# Side chains at the interface of a DsbA minibinder

The target was the thiol:disulfide interchange protein DsbA.

Target sequence: MQSTTFTRLLAAAALGATTLFAPATQAQGAQQYVNINPPMPSDTPGKIEVLEFFAYTCPHCAAIEPMVEDWAKTAPQDVVLKQVPIAFNAGMKPLQQLYYTLQALERPDLHPKVFTAIHTERKRLFDKKAMGEWAASQGVDRAKFDSVFDSFSVQTQVQHASQLAEAAHIDGTPAFAVGGRYMTSPVLAGNDYAGALKVVDQLIVQSRK

Starting minibinder: MKKEGFYYAKPDEESEKLIDSLARELYEDLKLSDMTYEEARDLFLMFLFLYPGYSDPHEIRKAFKEFVKEVREERRR

Co-folded model of the target and the binder:
């Protein structure tokens, strides 16, 4: 069974799914990425950027996170992973700030723990106060958290993250932009988290051309 | 009734109208006067993002009521 996919790609017209034939299904069901037009500029000259667009409130982002971490450990030297927090509404902006605050405080180890706190422990880390209390429980200095959370640097990074999501036309998460030219996702890869990362690997090769 | 897959989709225009209607009903029915309508709508969008499998309005209302209660408790301390 496995690889049969229901896709909502605009460029993909119709899908044929059948358990016992090999009818000629049109190539649209086989394409597992879309082009980004115009191409996005790179923030890392000399390397292929893989941008993971995510939201801490997205349960699918929580599910793929361990695979992304493992994938990153073996990424080629000419590839860099950058995680880009999105906000589809104003209520999600504090979640973007949380990501950049933890990075600025040199606690990237807390990134997967935010997913666990929200999705497994059901903590409602949706404003600065709740986030600061949680961060303090994880050993972060509360006054430093509060100061960095509101800092100009974090505000600038949040604005840039939203600009990247617009440029890549992100309308769902998780999603991956590769080399500023290609976008894929678990949905595009056949509703398969590991499959999405395999498509990312293929797009890295394609980006070197 | 299609599959959403893994995927949280940004609402299209028709879905925005439905969401606004539901959010207004919930705001009034749950008497969320300790917050503005815009705050309640943002919470409702966040709830839908967290729990994309809900499709029954009665289940949505019940679950969102509990969600708001939990958010309020977290804020109060």
């Amino acid at each position: 069974m496995q690889s049969t996919t229901f896709t909502r790609l605009l460029a993909a017209a119709a899908l044929g799914a059948t358990t016992l034939f090999a009818p000629a299904t049109q190539a649209q069901g086989a394409q597992q990425y879309v082009n980004i037009n115009p191409p996005m500029p790179s923030d890392t000259p000399g390397k292929i950027e893989v941008l993971e667009f995510f939201a801490y409130t997205c349960p699918h982002c929580a599910a793929i996170e361990p695979m992304v971490e493992d994938w990153a450990k073996t990424a080629p030297q000419d590839v860099v992973l950058k995680q880009v927090p999105i906000a589809f509404n104003a209520g999600m902006k504090p979640l973007q700030q949380l990501y950049y605050t933890l990075q600025a405080l040199e606690r990237p180890d807390l990134h997967p723990k935010v997913f666990t706190a929200i999705h497994t422990e059901r903590k409602r880390l949706f404003d600065k106060k709740a986030m600061g209390e949680w961060a303090a429980s994880q050993g972060v200095d509360r006054a430093k958290f509060d100061s960095v959370f509101d800092s100009f640097s974090v505000q600038t990074q949040v604005q840039h993250a939203s600009q990247l999501a617009e440029a890549a036309h992100i309308d769902g998460t998780p999603a991956f932009a590769v080399g500023g030219r290609y976008m894929t996702s678990p949905v595009l890869a056949g509703n398969d988290y590991a499959g999405a990362l395999k498509v990312v690997d293929q797009l890295i090769v394609q980006s070197r051309k | 009734m299609k599959k959403e897959g893994f995927y949280y989709a940004k609402p299209d225009e028709e879905s925005e109208k439905l969401i606004d209607s539901l959010a207004r009903e919930l705001y009034e029915d749950l008497k969320l006067s300790d917050m503005t309508y815009e705050e309640a709508r943002d919470l409702f969008l966040m709830f839908l993002f967290l729990y994309p499998g809900y499709s029954d309005p009665h289940e949505i209302r019940k679950a969102f009521k509990e969600f708001v209660k939990e958010v309020r408790e977290e804020r109060r301390r």

All structures and binding outcomes described here were computed, not measured.

## The N-terminal loop and helix 2

The variant with isoleucine in place of the binder's Glu4 behaved as a poorer predicted binder than the starting design, which remained the baseline. Glu4, in the N-terminal loop, had only grazed the target's Arg8, and the variant could not be placed reliably on DsbA. So slight a contact did not explain the loss.

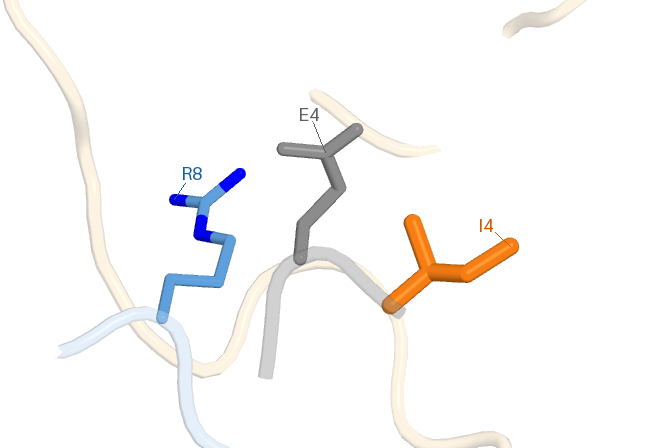
Isoleucine (orange) in place of Glu4 (gray), overlaid on the baseline pose, with the target's Arg8 in blue. Only one of the repeated predictions is pictured each time, with dashes for its possible hydrogen bonds; only those that persist from model to model count as bonds in the text.

Leucine in place of Phe49 lowered the binder's predicted affinity. From helix 2, the ring had rested against the target's Ala55, Cys58, Phe88 and Met92; with leucine, no convincing complex emerged. Leucine is hydrophobic too, but perhaps lacked the reach to fill this nonpolar patch.

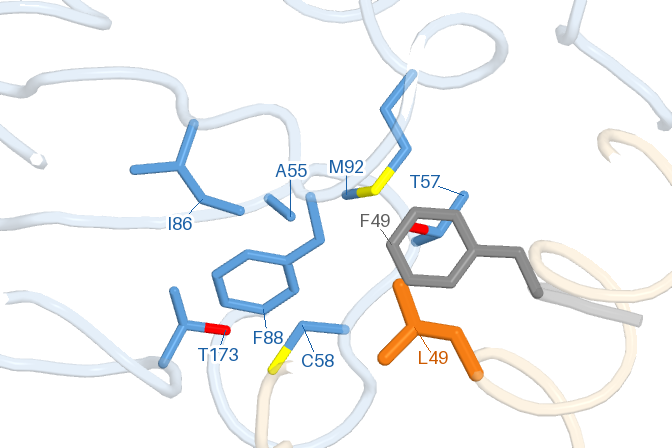
Leucine in place of Phe49, among target residues including Ala55, Cys58, Phe88 and Met92.

With arginine in place of Phe6, the binder was expected to hold DsbA more loosely. This loop phenylalanine had lain against the target's His60 and Tyr193, its backbone hydrogen-bonded to His60. The variant's placement was uncertain, possibly because a flexible, charged side chain substituted poorly for a ring among aromatic neighbours.

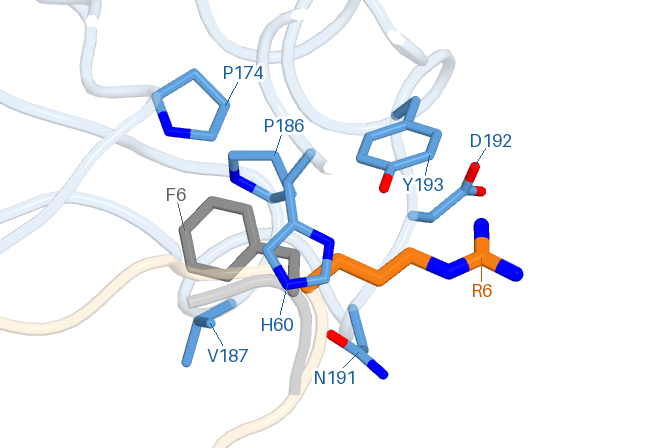
Arginine in place of Phe6, near the target's His60, Pro186 and Tyr193.

A variant combining glutamine in place of Gly5, tyrosine in place of Met46 and glutamate in place of Phe67 underperformed the baseline in the predictions. Gly5 had hardly touched DsbA, whereas Met46 on helix 2 had met the target's Thr57, Gly91 and Phe126, and Phe67 on helix 3 its Arg124 and Phe126. No dependable pose resulted. Added bulk and charge around Phe126 may have been responsible, but the mutations could not be judged separately.

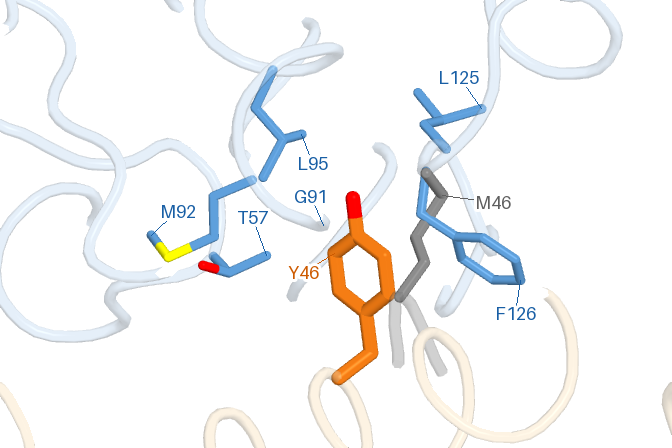
Tyrosine in place of Met46, with the target's Thr57, Gly91 and Phe126.

## Helices 2 and 3 and the flanking loops

The variant with tryptophan in place of Arg76 came out as a weaker binder in the modelling. Arg76, at the end of helix 3, had merely brushed the target's Lys129, yet the variant had no well-defined position on DsbA. The contacts offered no clear reason.

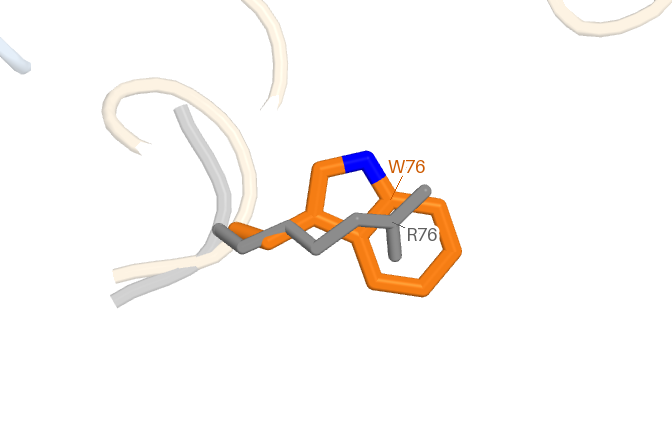
Tryptophan in place of Arg76, overlaid on the baseline pose, with no target residue close enough to draw.

Methionine in place of Ala9, tyrosine in place of Leu45 and leucine in place of Met46 together reduced predicted binding. Ala9 in the loop had skimmed the target's Asp171, Leu45 on helix 2 had leaned on its Asn89, and Met46 had sat by its Gly91 and Phe126. Without a trustworthy model of the complex, the fault could not be traced to any one mutation.

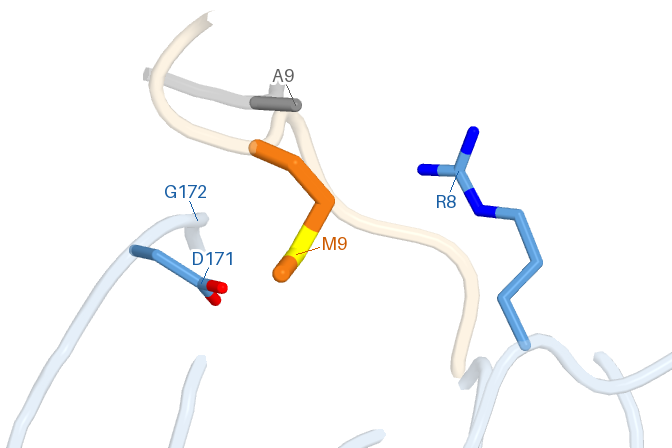
Methionine in place of Ala9, overlaid on the baseline pose near the target's Arg8, Asp171 and Gly172.

Once it carried leucine in place of Phe6, valine in place of Leu50 and glutamate in place of Arg77, the binder was predicted to bind more loosely. Phe6 had contacted the target's His60 and Tyr193, Leu50 its Thr57 and Phe126, and the terminal Arg77, faintly, its Lys129 and Glu133. The new pose was unresolved. Shrinking the hydrophobic side chains or reversing the terminal charge could each have contributed.

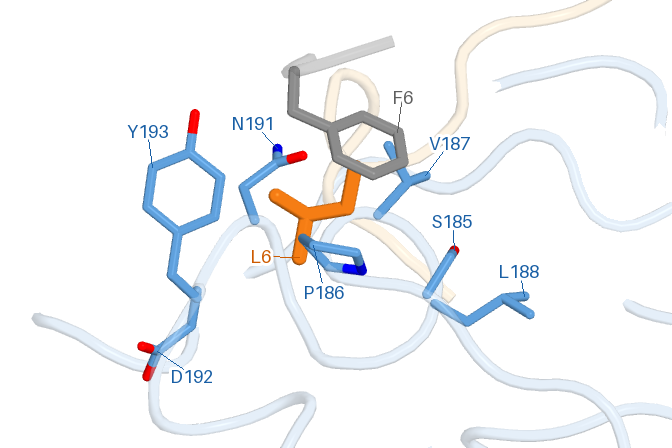
Leucine in place of Phe6, overlaid on the baseline pose beside the target's Pro186, Asn191 and Tyr193.

Phenylalanine in place of Val71 fell short of the baseline in predicted binding. The valine, on helix 3, had fitted against the target's Arg124 and Phe126, which the binder's Phe67 also touched. The variant gave no reliable arrangement, suggesting there was little room for another ring.

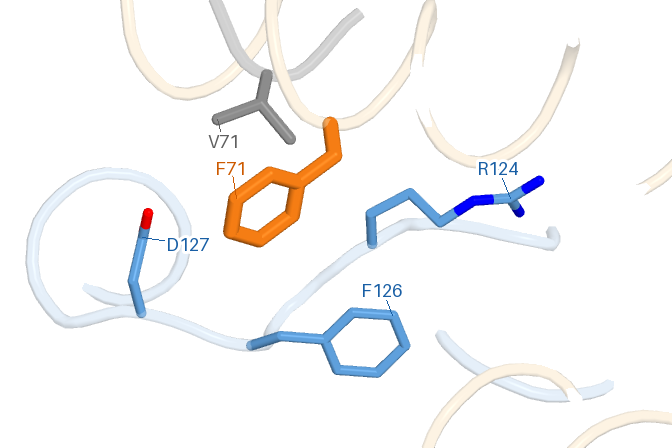
Phenylalanine in place of Val71, with the target's Arg124, Phe126 and Asp127.

The variant with glutamine in place of Tyr51 was modelled as a compromised binder. Tyr51, in the loop after helix 2, had hydrogen-bonded to the target's Arg124. Glutamine can make such bonds but may have been too short, though the pose was too uncertain to tell. The starting design was still the baseline.

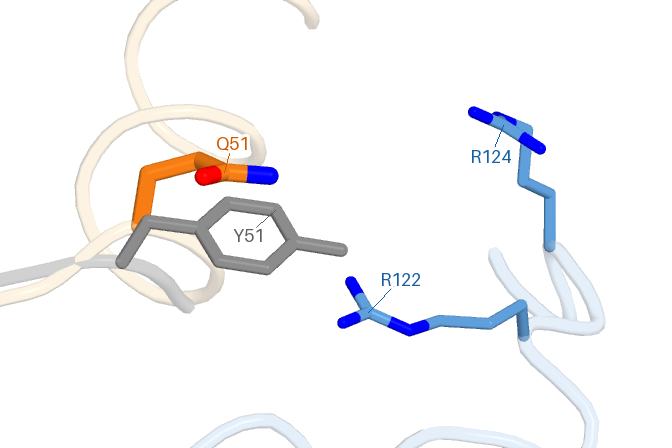
Glutamine in place of Tyr51, near the target's Arg122 and Arg124.

## Around the target's Gly91 and Asp171

Isoleucine in place of Met46 raised the binder's predicted affinity and entered the baseline. Ile46 kept the contacts with the target's Gly91 and Phe126 but not Thr57. The binder shifted: its Asp42 gained packing against the target's Ala90 and a hydrogen bond to the Gly91 backbone, while its Glu70 lost a salt bridge to the target's Arg122. The shorter, β-branched side chain may have let helix 2 seat better. Leucine and tyrosine had appeared here only alongside other mutations, so neither offered a clean comparison.

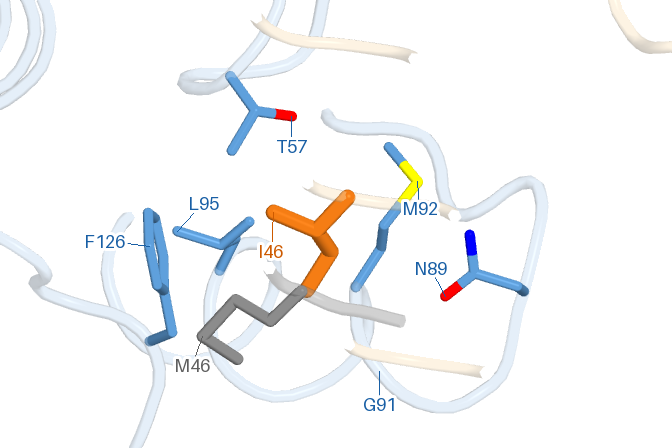
Isoleucine in place of Met46, with the target's Thr57, Gly91, Met92 and Phe126.

With arginine in place of Lys10, the binder was predicted to bind more tightly, and the mutation was carried forward. Both loop residues lay against the target's Phe88 and Asp171 and shared a main-chain hydrogen bond with Asp171. These unchanged contacts did not explain the gain, although a flat, positive guanidinium group plausibly suited a site with both a ring and an acid.

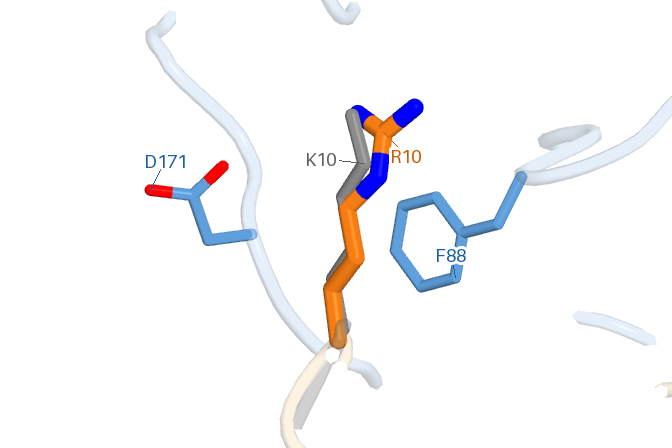
Arginine in place of Lys10, beside the target's Phe88 and Asp171.

Valine in place of Arg10 underperformed this baseline in the calculations, so arginine stayed. Valine retained the same target partners and main-chain bond, and the binder's Tyr7 gained a hydrogen bond to Asp171. Farther away, the binder's Leu22 lost contact with the target's Phe6, as did its Pro57 and Ile60 with the target's Leu10. Position 10 seemed to prefer a long, positive side chain, though those distant losses may also have mattered.

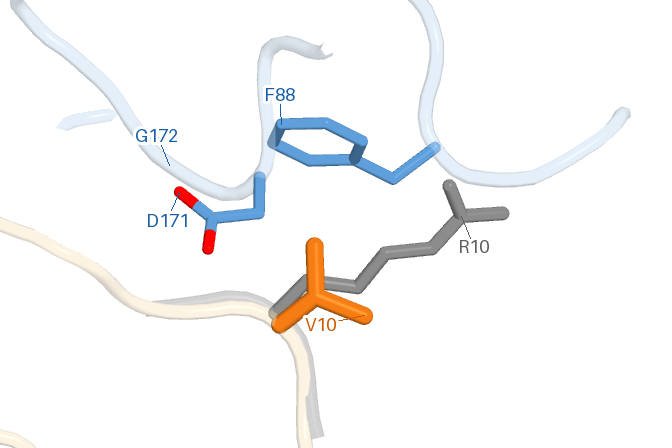
Valine in place of Arg10, beside the target's Phe88, Asp171 and Gly172.

## The target's Phe88 region and N-terminus

The variant with glycine in place of Tyr8, glutamine in place of Leu45 and lysine in place of Arg77 behaved as a greatly improved binder in the predictions and became the baseline. Gly8 gave up the tyrosine's packing against the target's Phe88 but preserved a main-chain hydrogen bond with its Thr173. Gln45 stayed against the target's Asn89 and added a hydrogen bond to it, while Lys77 kept the backbone bond to the target's Lys129.

The pose also moved. The binder's Phe6 reached the target's Pro186, its Tyr7 traded packing against Pro174 for Asp171, and its Asp42 backbone bonded to Asn89, while contacts with the target's Phe6 and Leu10 were lost. Glycine may have let the loop settle, and glutamine may have matched the polar Asn89 better, but no mutation could be credited alone.

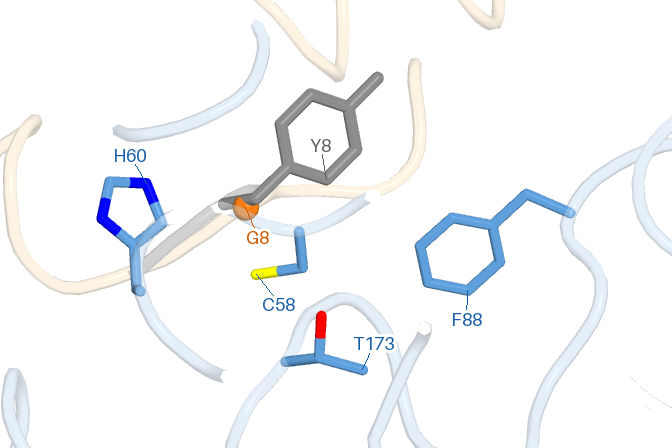
Glycine in place of Tyr8, with the target's Cys58, His60, Phe88 and Thr173.

Phenylalanine in place of Ser15 weakened predicted binding and was not kept. The serine, on helix 1, had no steady target contact. In a shifted pose, the ring lay against the target's Leu9, Ala12 and Ala13, and the binder's Leu18 and Leu22 engaged the same N-terminal stretch. Extra hydrophobic contact there did not help, perhaps because it drew the binder from a better fit elsewhere.

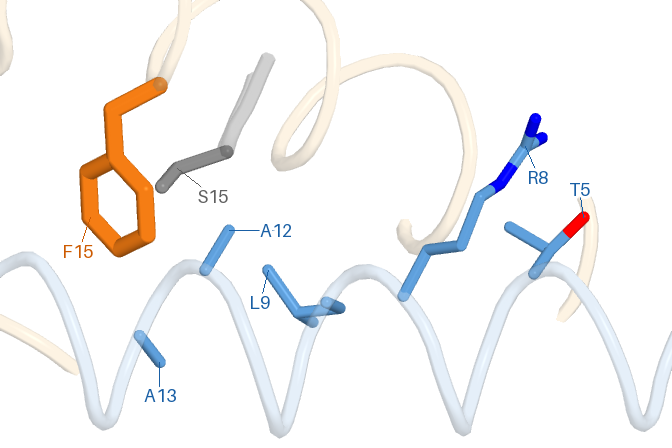
Phenylalanine in place of Ser15, near the target's Leu9, Ala12 and Ala13.

With methionine in place of Phe49, the binder was expected to bind about as before, and the baseline kept phenylalanine. Methionine still touched the target's Thr57, Cys58 and Met92 but not Ala55 or Phe88, and the binder's Ile46 lost contact with the target's Gly91. Given leucine's poorer result on an earlier baseline, reach and adaptable shape may have mattered more here than aromaticity.

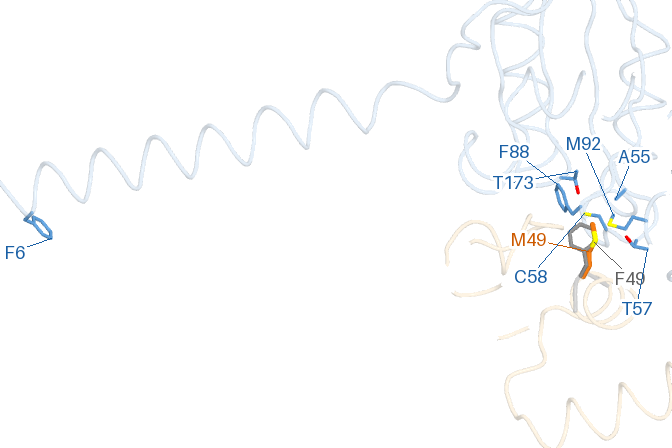
Methionine in place of Phe49, among the target's Ala55, Thr57, Cys58, Phe88 and Met92.

## The interface as a whole

The best design carried Gly8, Arg10, Gln45, Ile46 and Lys77, and was predicted to bind far better than the starting one.

Final sequence: MKKEGFYGARPDEESEKLIDSLARELYEDLKLSDMTYEEARDLFQIFLFLYPGYSDPHEIRKAFKEFVKEVREERRK

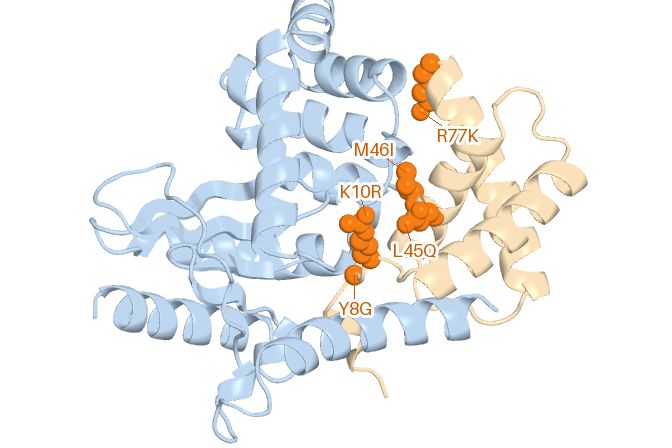
The final complex, with DsbA in pale blue, the binder in pale orange and side chains that differ from the start as orange spheres.

The predictions favored a hydrophobic centre on helix 2: phenylalanine or methionine at binder position 49, against the target's Cys58 and Met92, and isoleucine at 46, against its Gly91 and Phe126. In the binder's loop, they favored an aromatic residue at 6 near the target's Tyr193, arginine at 10 beside its Phe88 and Asp171, and main-chain hydrogen bonds to its Asp171 and Thr173. Glycine at 8, a hydrogen-bonding glutamine at 45 and lysine at 77 were supported only as a set. On the other flank, the best model kept the binder's Phe67 and compact Val71 against the target's Arg124 and Phe126, with binder Tyr51 and Glu70 as polar partners for Arg124 and binder Arg75 salt-bridged to the target's Asp127.

The predictions disfavored leucine at binder position 49, arginine at 6, valine at 10, glutamine at 51 and phenylalanine at 71. They also argued against large hydrophobic side chains at the peripheral positions 4, 15 and 76, even where one added contact with the target.